The nanobody covers a mostly helical face of its target, bordered at one end by the start of the chain and at the other by a loop that runs into a strand. The target is a thioredoxin family protein from Pseudomonadota, and the sequence shown may be one domain of it. No laboratory measurement stands behind this account: the structures and the outcomes alike were computed.

Target sequence: MMSVQAINQQQFTELQTLKQGVQLYRFWAPWCPPCRAMGPIYEQVAEMLGTKALFGEVNVDEEPTLSAAHAIRSIPTLVIYKDGSEVKRFSGLMNAKDLQALTEQYL

Starting nanobody sequence: DVQLVESGGGLVQPGGSLRLSCAASESISLGNLMAWYRQGPGEQRELVAVIWTPEITQYADSVKGRFTISRDNAKNMVYLLMSNLRPEDTAVYYCNRLSTSPWGQGTQVTVSS

Backbone model:
């Protein structure tokens, strides 16, 4: 089954009430070529680490409020939460090795 | 459309246990992420537990240590084992794919004080 979960505003809010675990959120859009290039990379890392963290994605066209709340000014942007708090963000394209290593720092 | 049917609720005494079940229609997979919610009288629906794969579970503070969410993907089932029940756990319990319409009818849990 799919390892990456599409997340809307309500779903994000609900996940944050639990205040535990590691969640990654990739902010992206279909019109964004580097976002599309990152898709398979994100899926690959999600398959490797999905038993240890939630791999979510947020379509900024569908979720403008959630994107604005995170001050997303460029895409793709990855935001990492641990135990209810944002602990890292990265904008731009990242290869699978670097994404895996970054994620593992917070597991 | 995914149809989710909750069952297993009932009337129990404080300290008791119940196991709730959530069945998806036979034609539809439950997906990666499933959750249990509850709604007490006059209250808003609140998230109780989330499961993403068998190894990732998360719980609301109010139920942590007492409730266990689990799933059986081969049967398209999600479960909530509730132990050491308290009167404040009284609610209609719903399963869902993280607040996605439509909602099922839910299953009533009543813990008598």
């Amino acid at each position: 089954m799919m390892s990456v979960q599409a997340i809307n505003q309500q779903q994000f809010t609900e996940l944050q009430t639990l205040k535990q675990g590691v969640q990654l959120y990739r902010f992206w859009a279909p019109w964004c070529p580097p976002c599309r290039a990152m898709g398979p990379i994100y899926e690959q890392v999600a398959e490797m680490l999905g038993t240890k963290a939630l791999f979510g994605e947020v379509n900024v066209d569908e979720e403008p409020t959630l994107s604005a709340a995170h001050a997303i000014r460029s895409i793709p942007t990855l935001v990492i939460y641990k135990d209810g708090s944002e602990v890292k963000r990265f904008s731009g394209l990242m290869n699978a090795k670097d994404l895996q290593a970054l994620t593992e720092q917070y597991l | 459309d995914v149809q989710l049917v909750e069952s297993g609720g009932g009337l129990v005494q404080p300290g008791g246990s119940l196991r709730l079940s959530c069945a998806a229609s036979e034609s539809i997979s439950l997906g990666n992420l499933m959750a249990w919610y509850r709604q007490g009288p006059g209250e808003q629906r609140e998230l109780v537990a989330v499961i993403w794969t068998p190894e990732i579970t998360q719980y609301a503070d109010s139920v942590k240590g007492r409730f266990t969410i689990s799933r059986d993907n081969a049967k398209n089932m999600v479960y909530l084992l509730m132990s050491n029940l308290r009167p404040e756990d009284t609610a209609v319990y719903y399963c869902n794919r993280l607040s996605t319409s439509p909602w099922g009818q839910g299953t009533q849990v009543t813990v008598s004080s």

Residues are numbered sequentially along each chain, not by an antibody scheme. On the target, Gln10, Gln11, Glu14, Leu15 and Leu18 lie on helices and offer both polar groups and greasy side chains. Met2 lies in a loop near the chain start, Gln5 and Leu54 on strands, and Lys52 and Ala53 in the loop before Leu54.

In the starting model, the binder's Tyr37 and Ser99 hydrogen-bonded to Glu14, and its framework Leu47 also touched that residue. Leu98 in CDR3 lay against Gln11 and Leu15, with its backbone hydrogen-bonded to Gln11. In CDR2, Val50 and Gln58 met the target's Leu18, while Trp52 covered Ala53 and Leu54. Asn32 in CDR1 touched Met2.

## Trial 1: Ile56→Asp

Ile56→Asp, in CDR2, ranked worse than the starting design, which remained the best design so far. Ile56 had made only a slight contact with the target's Lys52. The model gave no reliable placement for the Asp variant, so its new contacts cannot be read. An acid might have been expected to suit a nearby lysine, but any such attraction evidently did not pay off in the prediction.

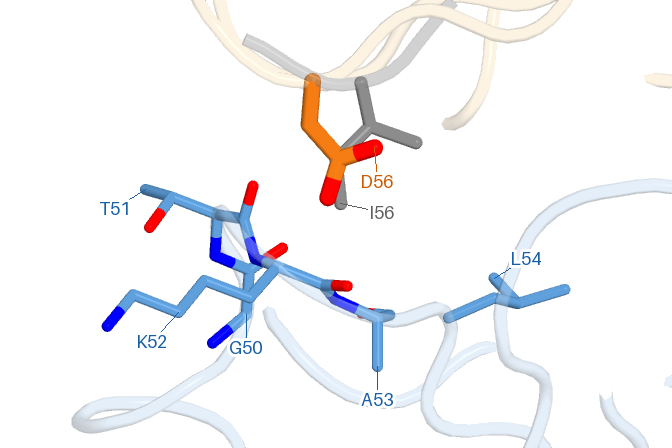
Binder mutation Ile56→Asp near target Gly50, Thr51, Lys52, Ala53 and Leu54, with the old side chain in gray, the new one in orange and the target's residues in blue. These views use one predicted model apiece and draw its polar contacts as dashes; the text goes by what most predictions agree on, which may be fewer bonds.

## Trial 2: Leu33→Asn

Leu33→Asn, in CDR1, was predicted to be strongly deleterious, and the starting design was kept. Leu33 had lightly touched the target's Gln5 and Leu54. No trustworthy pose came back for Asn33. The likely cost was the exchange of a greasy side chain for a polar amide beside Leu54.

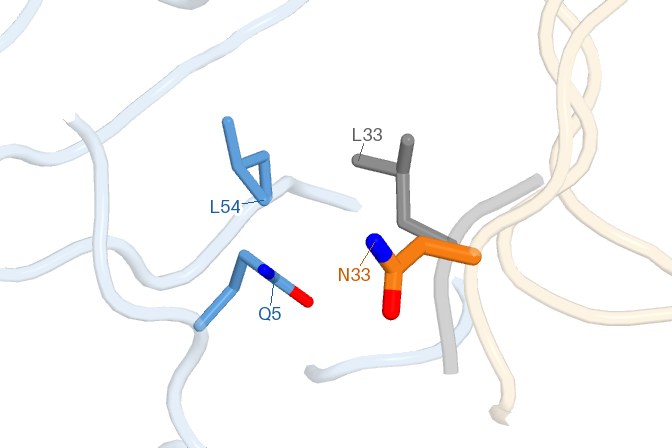
Binder mutation Leu33→Asn beside target Gln5 and Leu54.

## Trial 3: Ser99→Lys

Ser99→Lys, in CDR3, was predicted to be neutral, and the starting design stayed in place. Ser99 had rested on the target's Gln10 and hydrogen-bonded to Glu14. Lys99 made only faint contacts with Asn8 and Gln11. Elsewhere, Tyr37 lost its hydrogen bond to Glu14 and Leu98 its contact with Leu15. The contacts do not show what offset these losses.

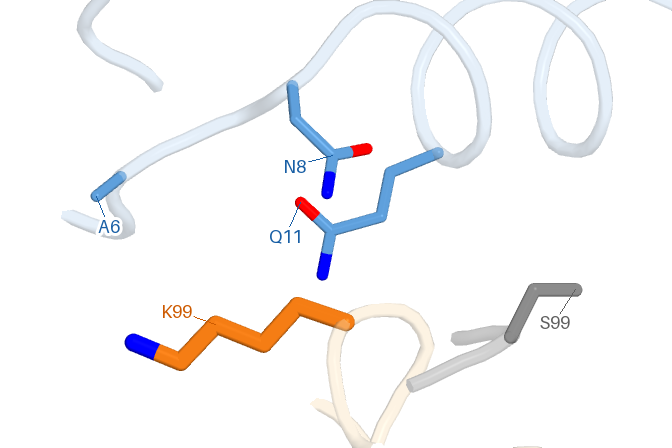
Binder mutation Ser99→Lys near target Ala6, Asn8 and Gln11, with the old binder laid onto the new pose.

## Trial 4: Glu55→Leu + Ser99→Leu

Glu55→Leu in CDR2 and Ser99→Leu in CDR3, made together, had a negative predicted effect, so neither was carried forward. Glu55 had no steady contact with the target, whereas Ser99 touched Gln10 and hydrogen-bonded to Glu14. Leucine cannot make that side-chain hydrogen bond, which may have contributed. The complex was not placed with confidence, however, and the pair leaves each mutation's share unknown.

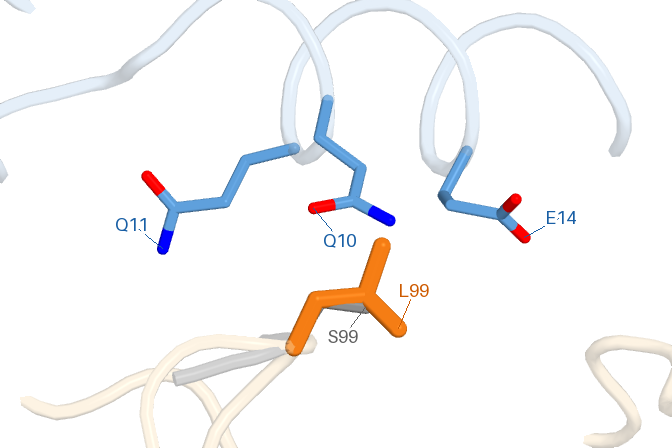
The Ser99→Leu mutation of the binder, near target Gln10, Gln11 and Glu14.

## Trial 5: Leu33→Gln

With Leu33→Gln in CDR1, predicted affinity decreased sharply, and the starting design again held its place. The leucine's light contacts with the target's Gln5 and Leu54 were the ones at stake. Gln33 gave no dependable pose. Like asparagine at this position, glutamine brought a polar amide where a nonpolar side chain had been, the probable source of the penalty.

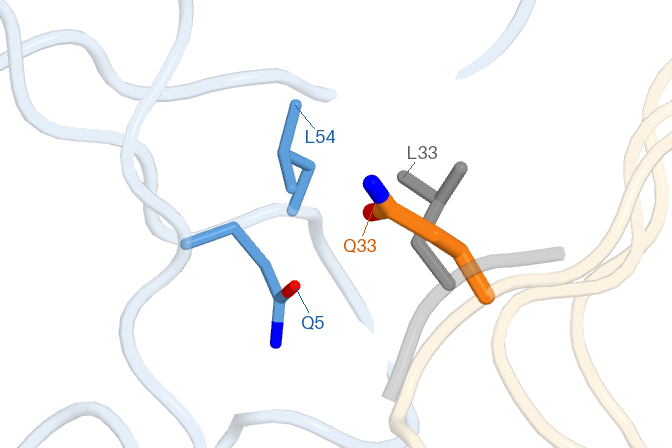
Binder mutation Leu33→Gln beside target Gln5 and Leu54.

## Trial 6: Ser99→Tyr

Ser99→Tyr, in CDR3, was predicted to be damaging, and the best design so far did not change. The small serine had sat against the target's Gln10 and hydrogen-bonded to Glu14. Tyrosine also carries a hydroxyl, but on a much larger aromatic side chain. Without a reliable pose, the contacts cannot say whether size was the problem.

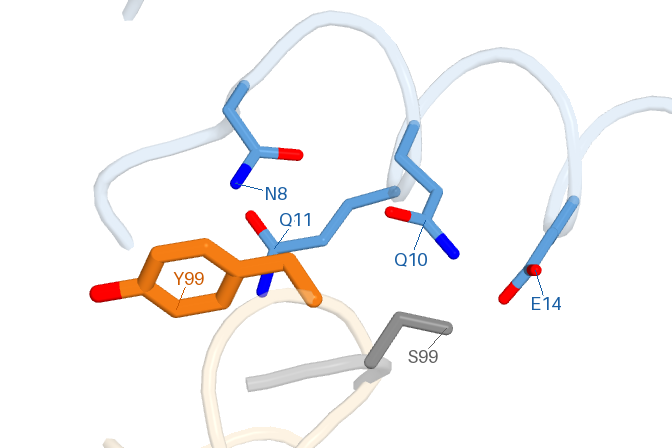
Binder mutation Ser99→Tyr near target Asn8, Gln10, Gln11 and Glu14.

## Trial 7: Leu98→Tyr

Leu98→Tyr, also in CDR3, ranked worse, leaving the starting design as the reference. Leu98 had lain against the target's Gln11 and Leu15, and its backbone had hydrogen-bonded to Gln11. The modelled complex was too uncertain to show what Tyr98 did. A bulkier, more polar ring may have fitted less well beside Leu15 than the compact leucine.

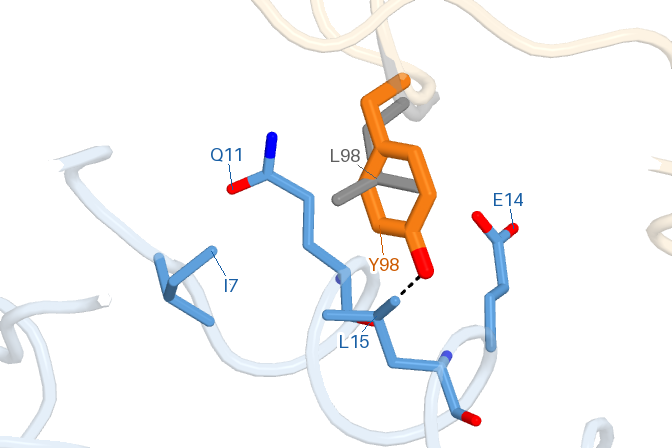
Binder mutation Leu98→Tyr near target Ile7, Gln11, Glu14 and Leu15.

## Trial 8: Ile56→Thr

Ile56→Thr, in CDR2, was predicted to be tolerated, with no real change in rank, and it was not carried forward. In place of isoleucine's slight contact with Lys52, the Thr56 side chain hydrogen-bonded to the backbone of the target's Gly50 and lay against Leu54. Trp52, meanwhile, lost its contact with Ala53. That loss may have balanced the gain.

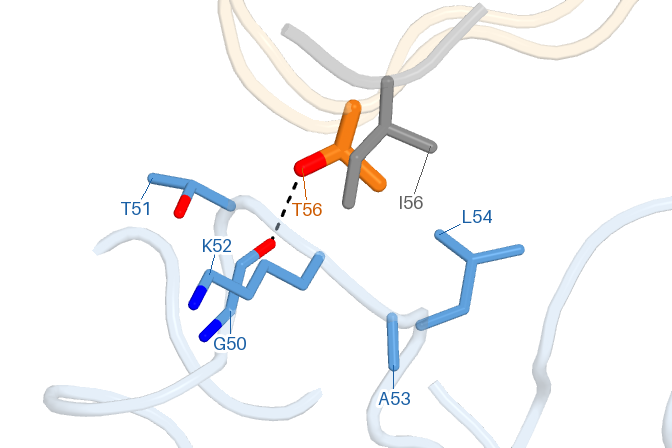
Binder mutation Ile56→Thr near target Gly50, Thr51, Lys52, Ala53 and Leu54.

## Trial 9: Asn32→Trp

Asn32→Trp, in CDR1, left predicted affinity about where it was, and the starting design was retained. Asn32 had touched the target's Met2; Trp32 found no steady contact at all, and Trp52 lost its hold on Ala53. The contacts alone would suggest a penalty, so they do not explain the neutral result.

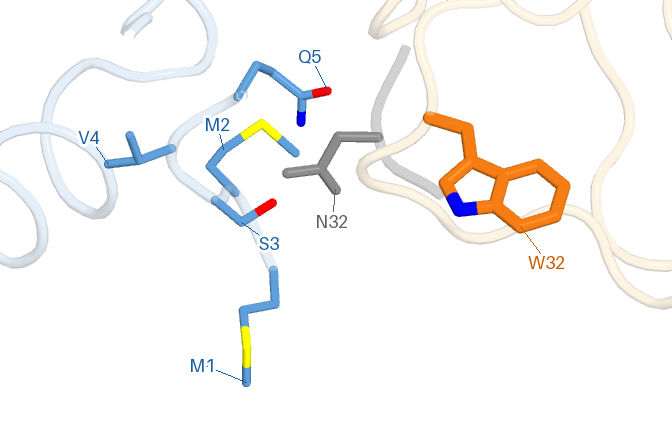
Binder mutation Asn32→Trp near target Met1, Met2, Ser3, Val4 and Gln5.

## Trial 10: Ile56→Lys

Ile56→Lys, in CDR2, was predicted to be deleterious, and the starting design remained the best design so far. Isoleucine's light touch on the target's Lys52 gave way to a variant with no dependable pose. Two lysines close together would repel. Since the acid at this position also ranked worse, charge of either sign seems to have suited the site poorly.

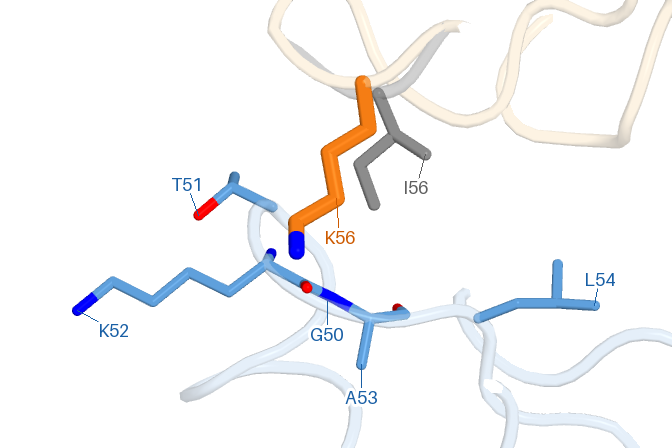
Binder mutation Ile56→Lys near target Gly50, Thr51, Lys52, Ala53 and Leu54, with the variant laid onto the earlier design's pose.

## Trial 11: Trp52→Asn

Trp52→Asn, in CDR2, ranked better than the starting design and became the best design so far. Trp52 had covered the target's Ala53 and Leu54, while Asn52 only grazed Leu54. The mutation thus replaced a large aromatic side chain with a small polar one and reduced direct contact, yet its predicted effect was positive. The contacts at this position do not explain the gain.

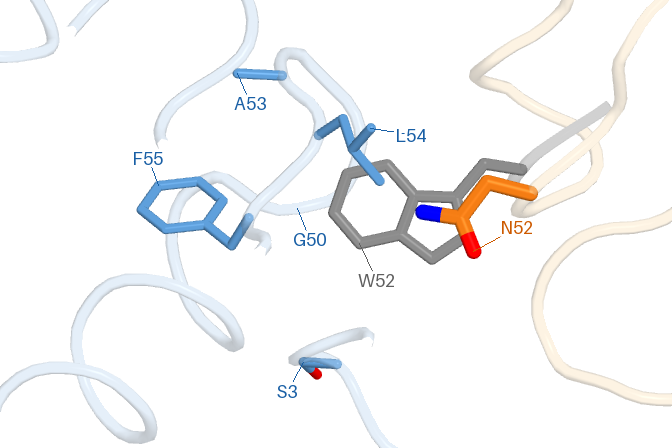
Binder mutation Trp52→Asn near target Ser3, Gly50, Ala53, Leu54 and Phe55.

## Trial 12: Asn32→Thr

Asn32→Thr, in CDR1, was tested alongside the retained Asn52, and predicted affinity decreased. The design with Asn52 alone was kept. In that design, the Asn32 side chain hydrogen-bonded to the backbone of the target's Met2 and to Gln5. Thr32 kept only a faint contact with Gln5. The loss of those hydrogen bonds plausibly accounts for the lower rank.

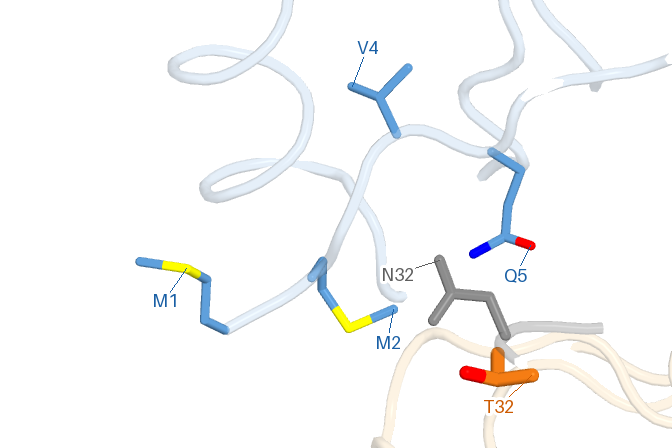
Binder mutation Asn32→Thr near target Met1, Met2, Val4 and Gln5.

## Trial 13: Ile56→Leu + Gln58→Leu

Ile56→Leu and Gln58→Leu, both in CDR2, were together predicted to be highly advantageous, and both were carried forward with Asn52. Ile56 had touched the target's Thr51 and Ala53; Leu56 reached Lys52 and Leu54 as well. Position 58 kept its contacts with Leu18 and Gln20, now through a nonpolar side chain better matched to Leu18. Ser99 gained contact with Gln11, including a hydrogen bond to its backbone, while Val50 lost Leu18 and Glu55 lost Thr51. Added greasy contact probably helped, but the pair does not reveal which leucine mattered more.

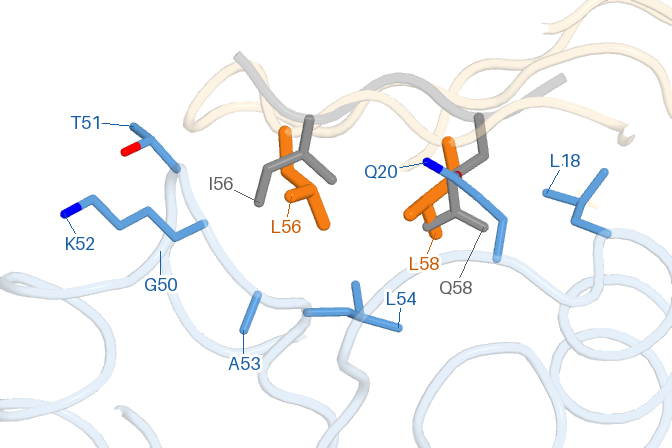
Binder mutations Ile56→Leu and Gln58→Leu near target Leu18, Gln20, Gly50, Thr51, Lys52, Ala53 and Leu54.

## Trial 14: Thr53→Asn

Thr53→Asn, in CDR2, was predicted to be damaging, so the design with Asn52, Leu56 and Leu58 stood. Thr53 had rested on the target's Met2, whereas Asn53 made only a faint contact with Met1. Leu33 gained Leu54, but Ser99 lost its contacts with Gln10 and Gln11. The larger, more polar amide may have suited the methionines less well than threonine did.

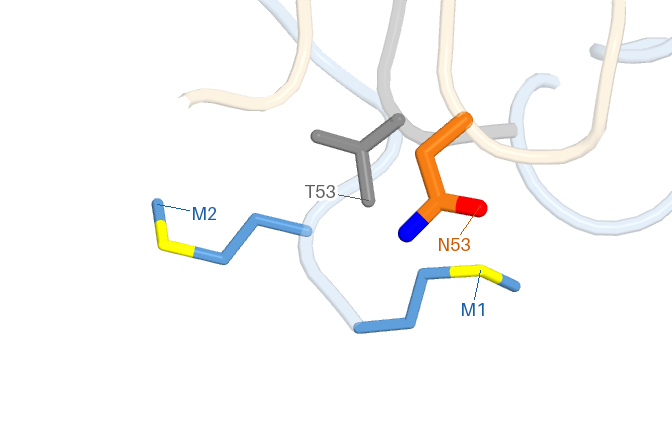
Binder mutation Thr53→Asn near target Met1 and Met2.

## Trial 15: Thr53→Ser

Thr53→Ser, at the same CDR2 position, was predicted to be neutral and was not carried forward. The contact moved from the target's Met2 to its neighbor Met1. Serine keeps threonine's hydroxyl and small size, which may be why the exchange was tolerated.

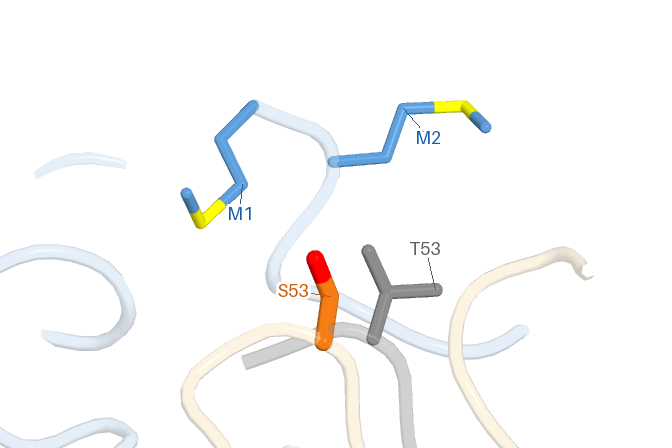
Binder mutation Thr53→Ser near target Met1 and Met2.

## Trial 16: Leu98→Met + Ser99→Glu

Leu98→Met and Ser99→Glu, neighbors in CDR3, together ranked about level with the best design so far, which was kept. Met98 held the target's Gln11 and Leu15 and added a backbone hydrogen bond to Gln11. Glu99 kept only a slight contact with Gln10, giving up serine's hydrogen bonds to Glu14 and to the backbone of Gln11. Two acids facing each other would be unfavorable, and Met98 may have compensated, but the pair cannot settle this.

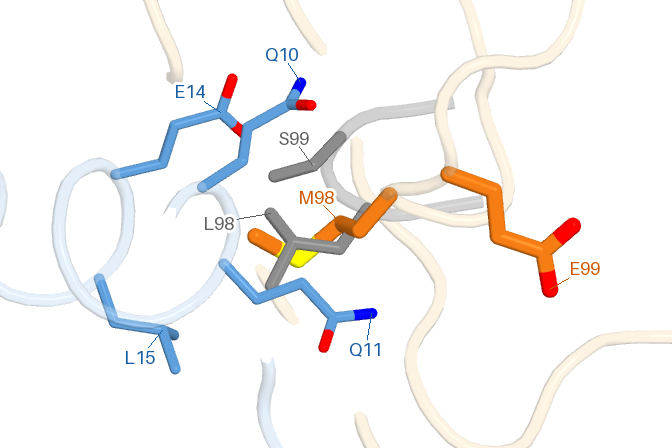
Binder mutations Leu98→Met and Ser99→Glu near target Gln10, Gln11, Glu14 and Leu15.

## Trial 17: Leu58→Tyr

Leu58→Tyr, in CDR2, had a negative predicted effect, and Leu58 was retained. Tyr58 touched the target's Leu15, Gln20 and Gly21 and hydrogen-bonded to Gln23, but it gave up leucine's contact with Leu18. Val50 regained Leu18 and Glu55 regained Thr51, while Ser99 lost Gln11. The new polar contact evidently did not make up for the lost leucine, perhaps because this spot favors a purely nonpolar side chain.

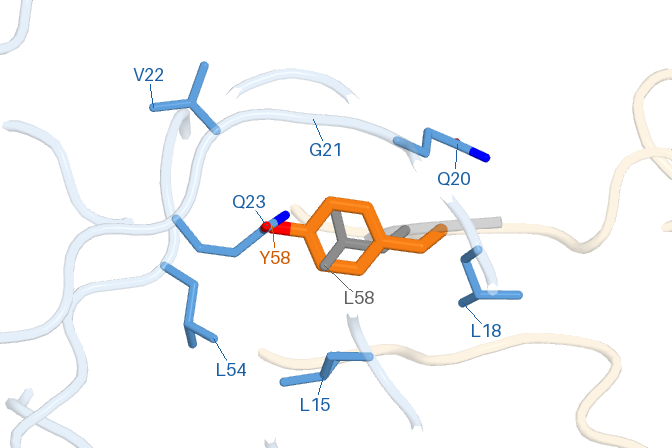
Binder mutation Leu58→Tyr near target Leu15, Leu18, Gln20, Gly21, Val22, Gln23 and Leu54.

## Trial 18: Asn32→Asp

Asn32→Asp, in CDR1, ranked worse, and the best design so far passed through unchanged. Asn32 had hydrogen-bonded to the backbone of the target's Met2 and lain against Gln5; Asp32 only brushed Gln5. Val50 and Glu55 regained Leu18 and Thr51, without rescuing the prediction. The added negative charge and the lost hydrogen bond are the likely causes.

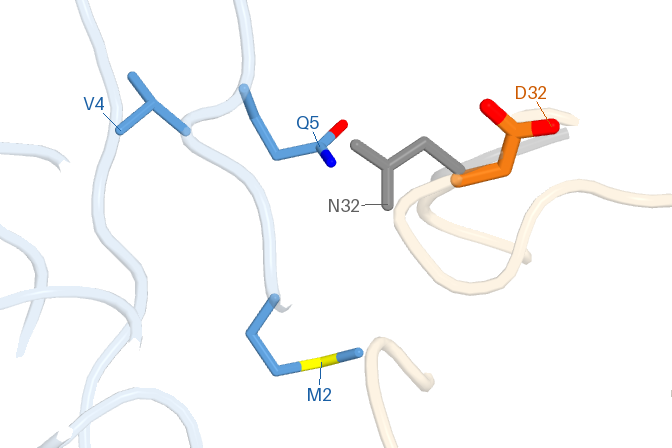
Binder mutation Asn32→Asp near target Met2, Val4 and Gln5.

## Trial 19: Pro54→Lys

Pro54→Lys, in CDR2, was predicted to be beneficial and joined Asn52, Leu56 and Leu58 in a new best design so far. Pro54 had touched the target's Ser3 and Gly50. Lys54 met Gly50, Thr51 and Glu47, forming a salt bridge with Glu47. Opposite charges make this the most natural explanation. Other contacts shifted too: Leu47 gained Leu15, Val50 gained Leu18, and the Asn52 side chain hydrogen-bonded to the backbone of Gly50, while Thr53 lost Met2 and Ser99 lost Gln11.

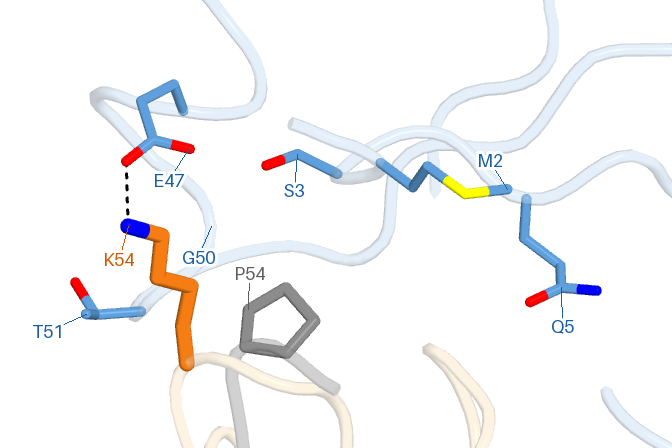
Binder mutation Pro54→Lys near target Met2, Ser3, Gln5, Glu47, Gly50 and Thr51.

## What this target wants from a binder

The overall best was the design from the last trial, carrying Trp52→Asn, Pro54→Lys, Ile56→Leu and Gln58→Leu. It ranked far better than the starting design, and its interface was modelled with confidence.

Final nanobody sequence: DVQLVESGGGLVQPGGSLRLSCAASESISLGNLMAWYRQGPGEQRELVAVINTKELTLYADSVKGRFTISRDNAKNMVYLLMSNLRPEDTAVYYCNRLSTSPWGQGTQVTVSS

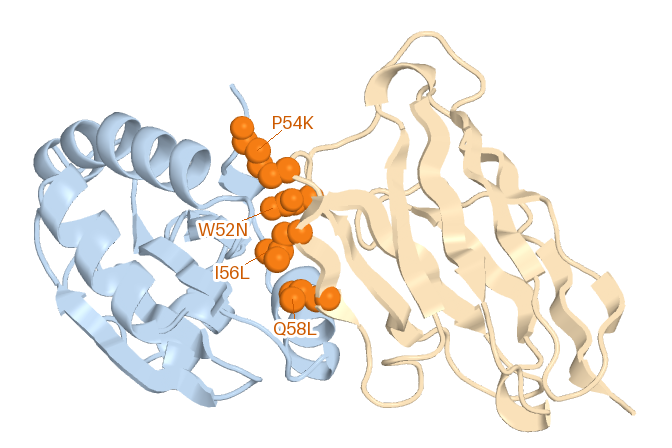
The whole final complex, with the target in pale blue, the binder in pale orange and the side chains that differ from the start shown as orange spheres.

The predictions favored a CDR2 that combined nonpolar contact with one well-placed charge. Leucines at binder positions 56 and 58 covered the target's Leu18, Leu54 and the loop before Leu54, though their separate shares remain unknown. Charge at 56 and tyrosine at 58 were disfavored; threonine at 56 was tolerated in the starting design. A lysine at 54 suited the target's Glu47. Asparagine outranked tryptophan at 52 for reasons the contacts left open, and position 53 accepted threonine or serine but not asparagine.

In CDR1, Leu33 was best left nonpolar, since both amides ranked far worse. Asn32 was worth keeping once it hydrogen-bonded near the chain start: threonine and aspartate ranked worse there, although tryptophan had been neutral in the starting design.

In CDR3, leucine at 98 suited Gln11 and Leu15, and tyrosine did not; methionine was tolerated alongside Glu99. Serine at 99 was never improved upon. Lysine was neutral there, tyrosine ranked worse, and leucine and glutamate were seen only in pairs. Tyr37 and Leu47, never varied, met Glu14 in the final model and are sensible positions to preserve.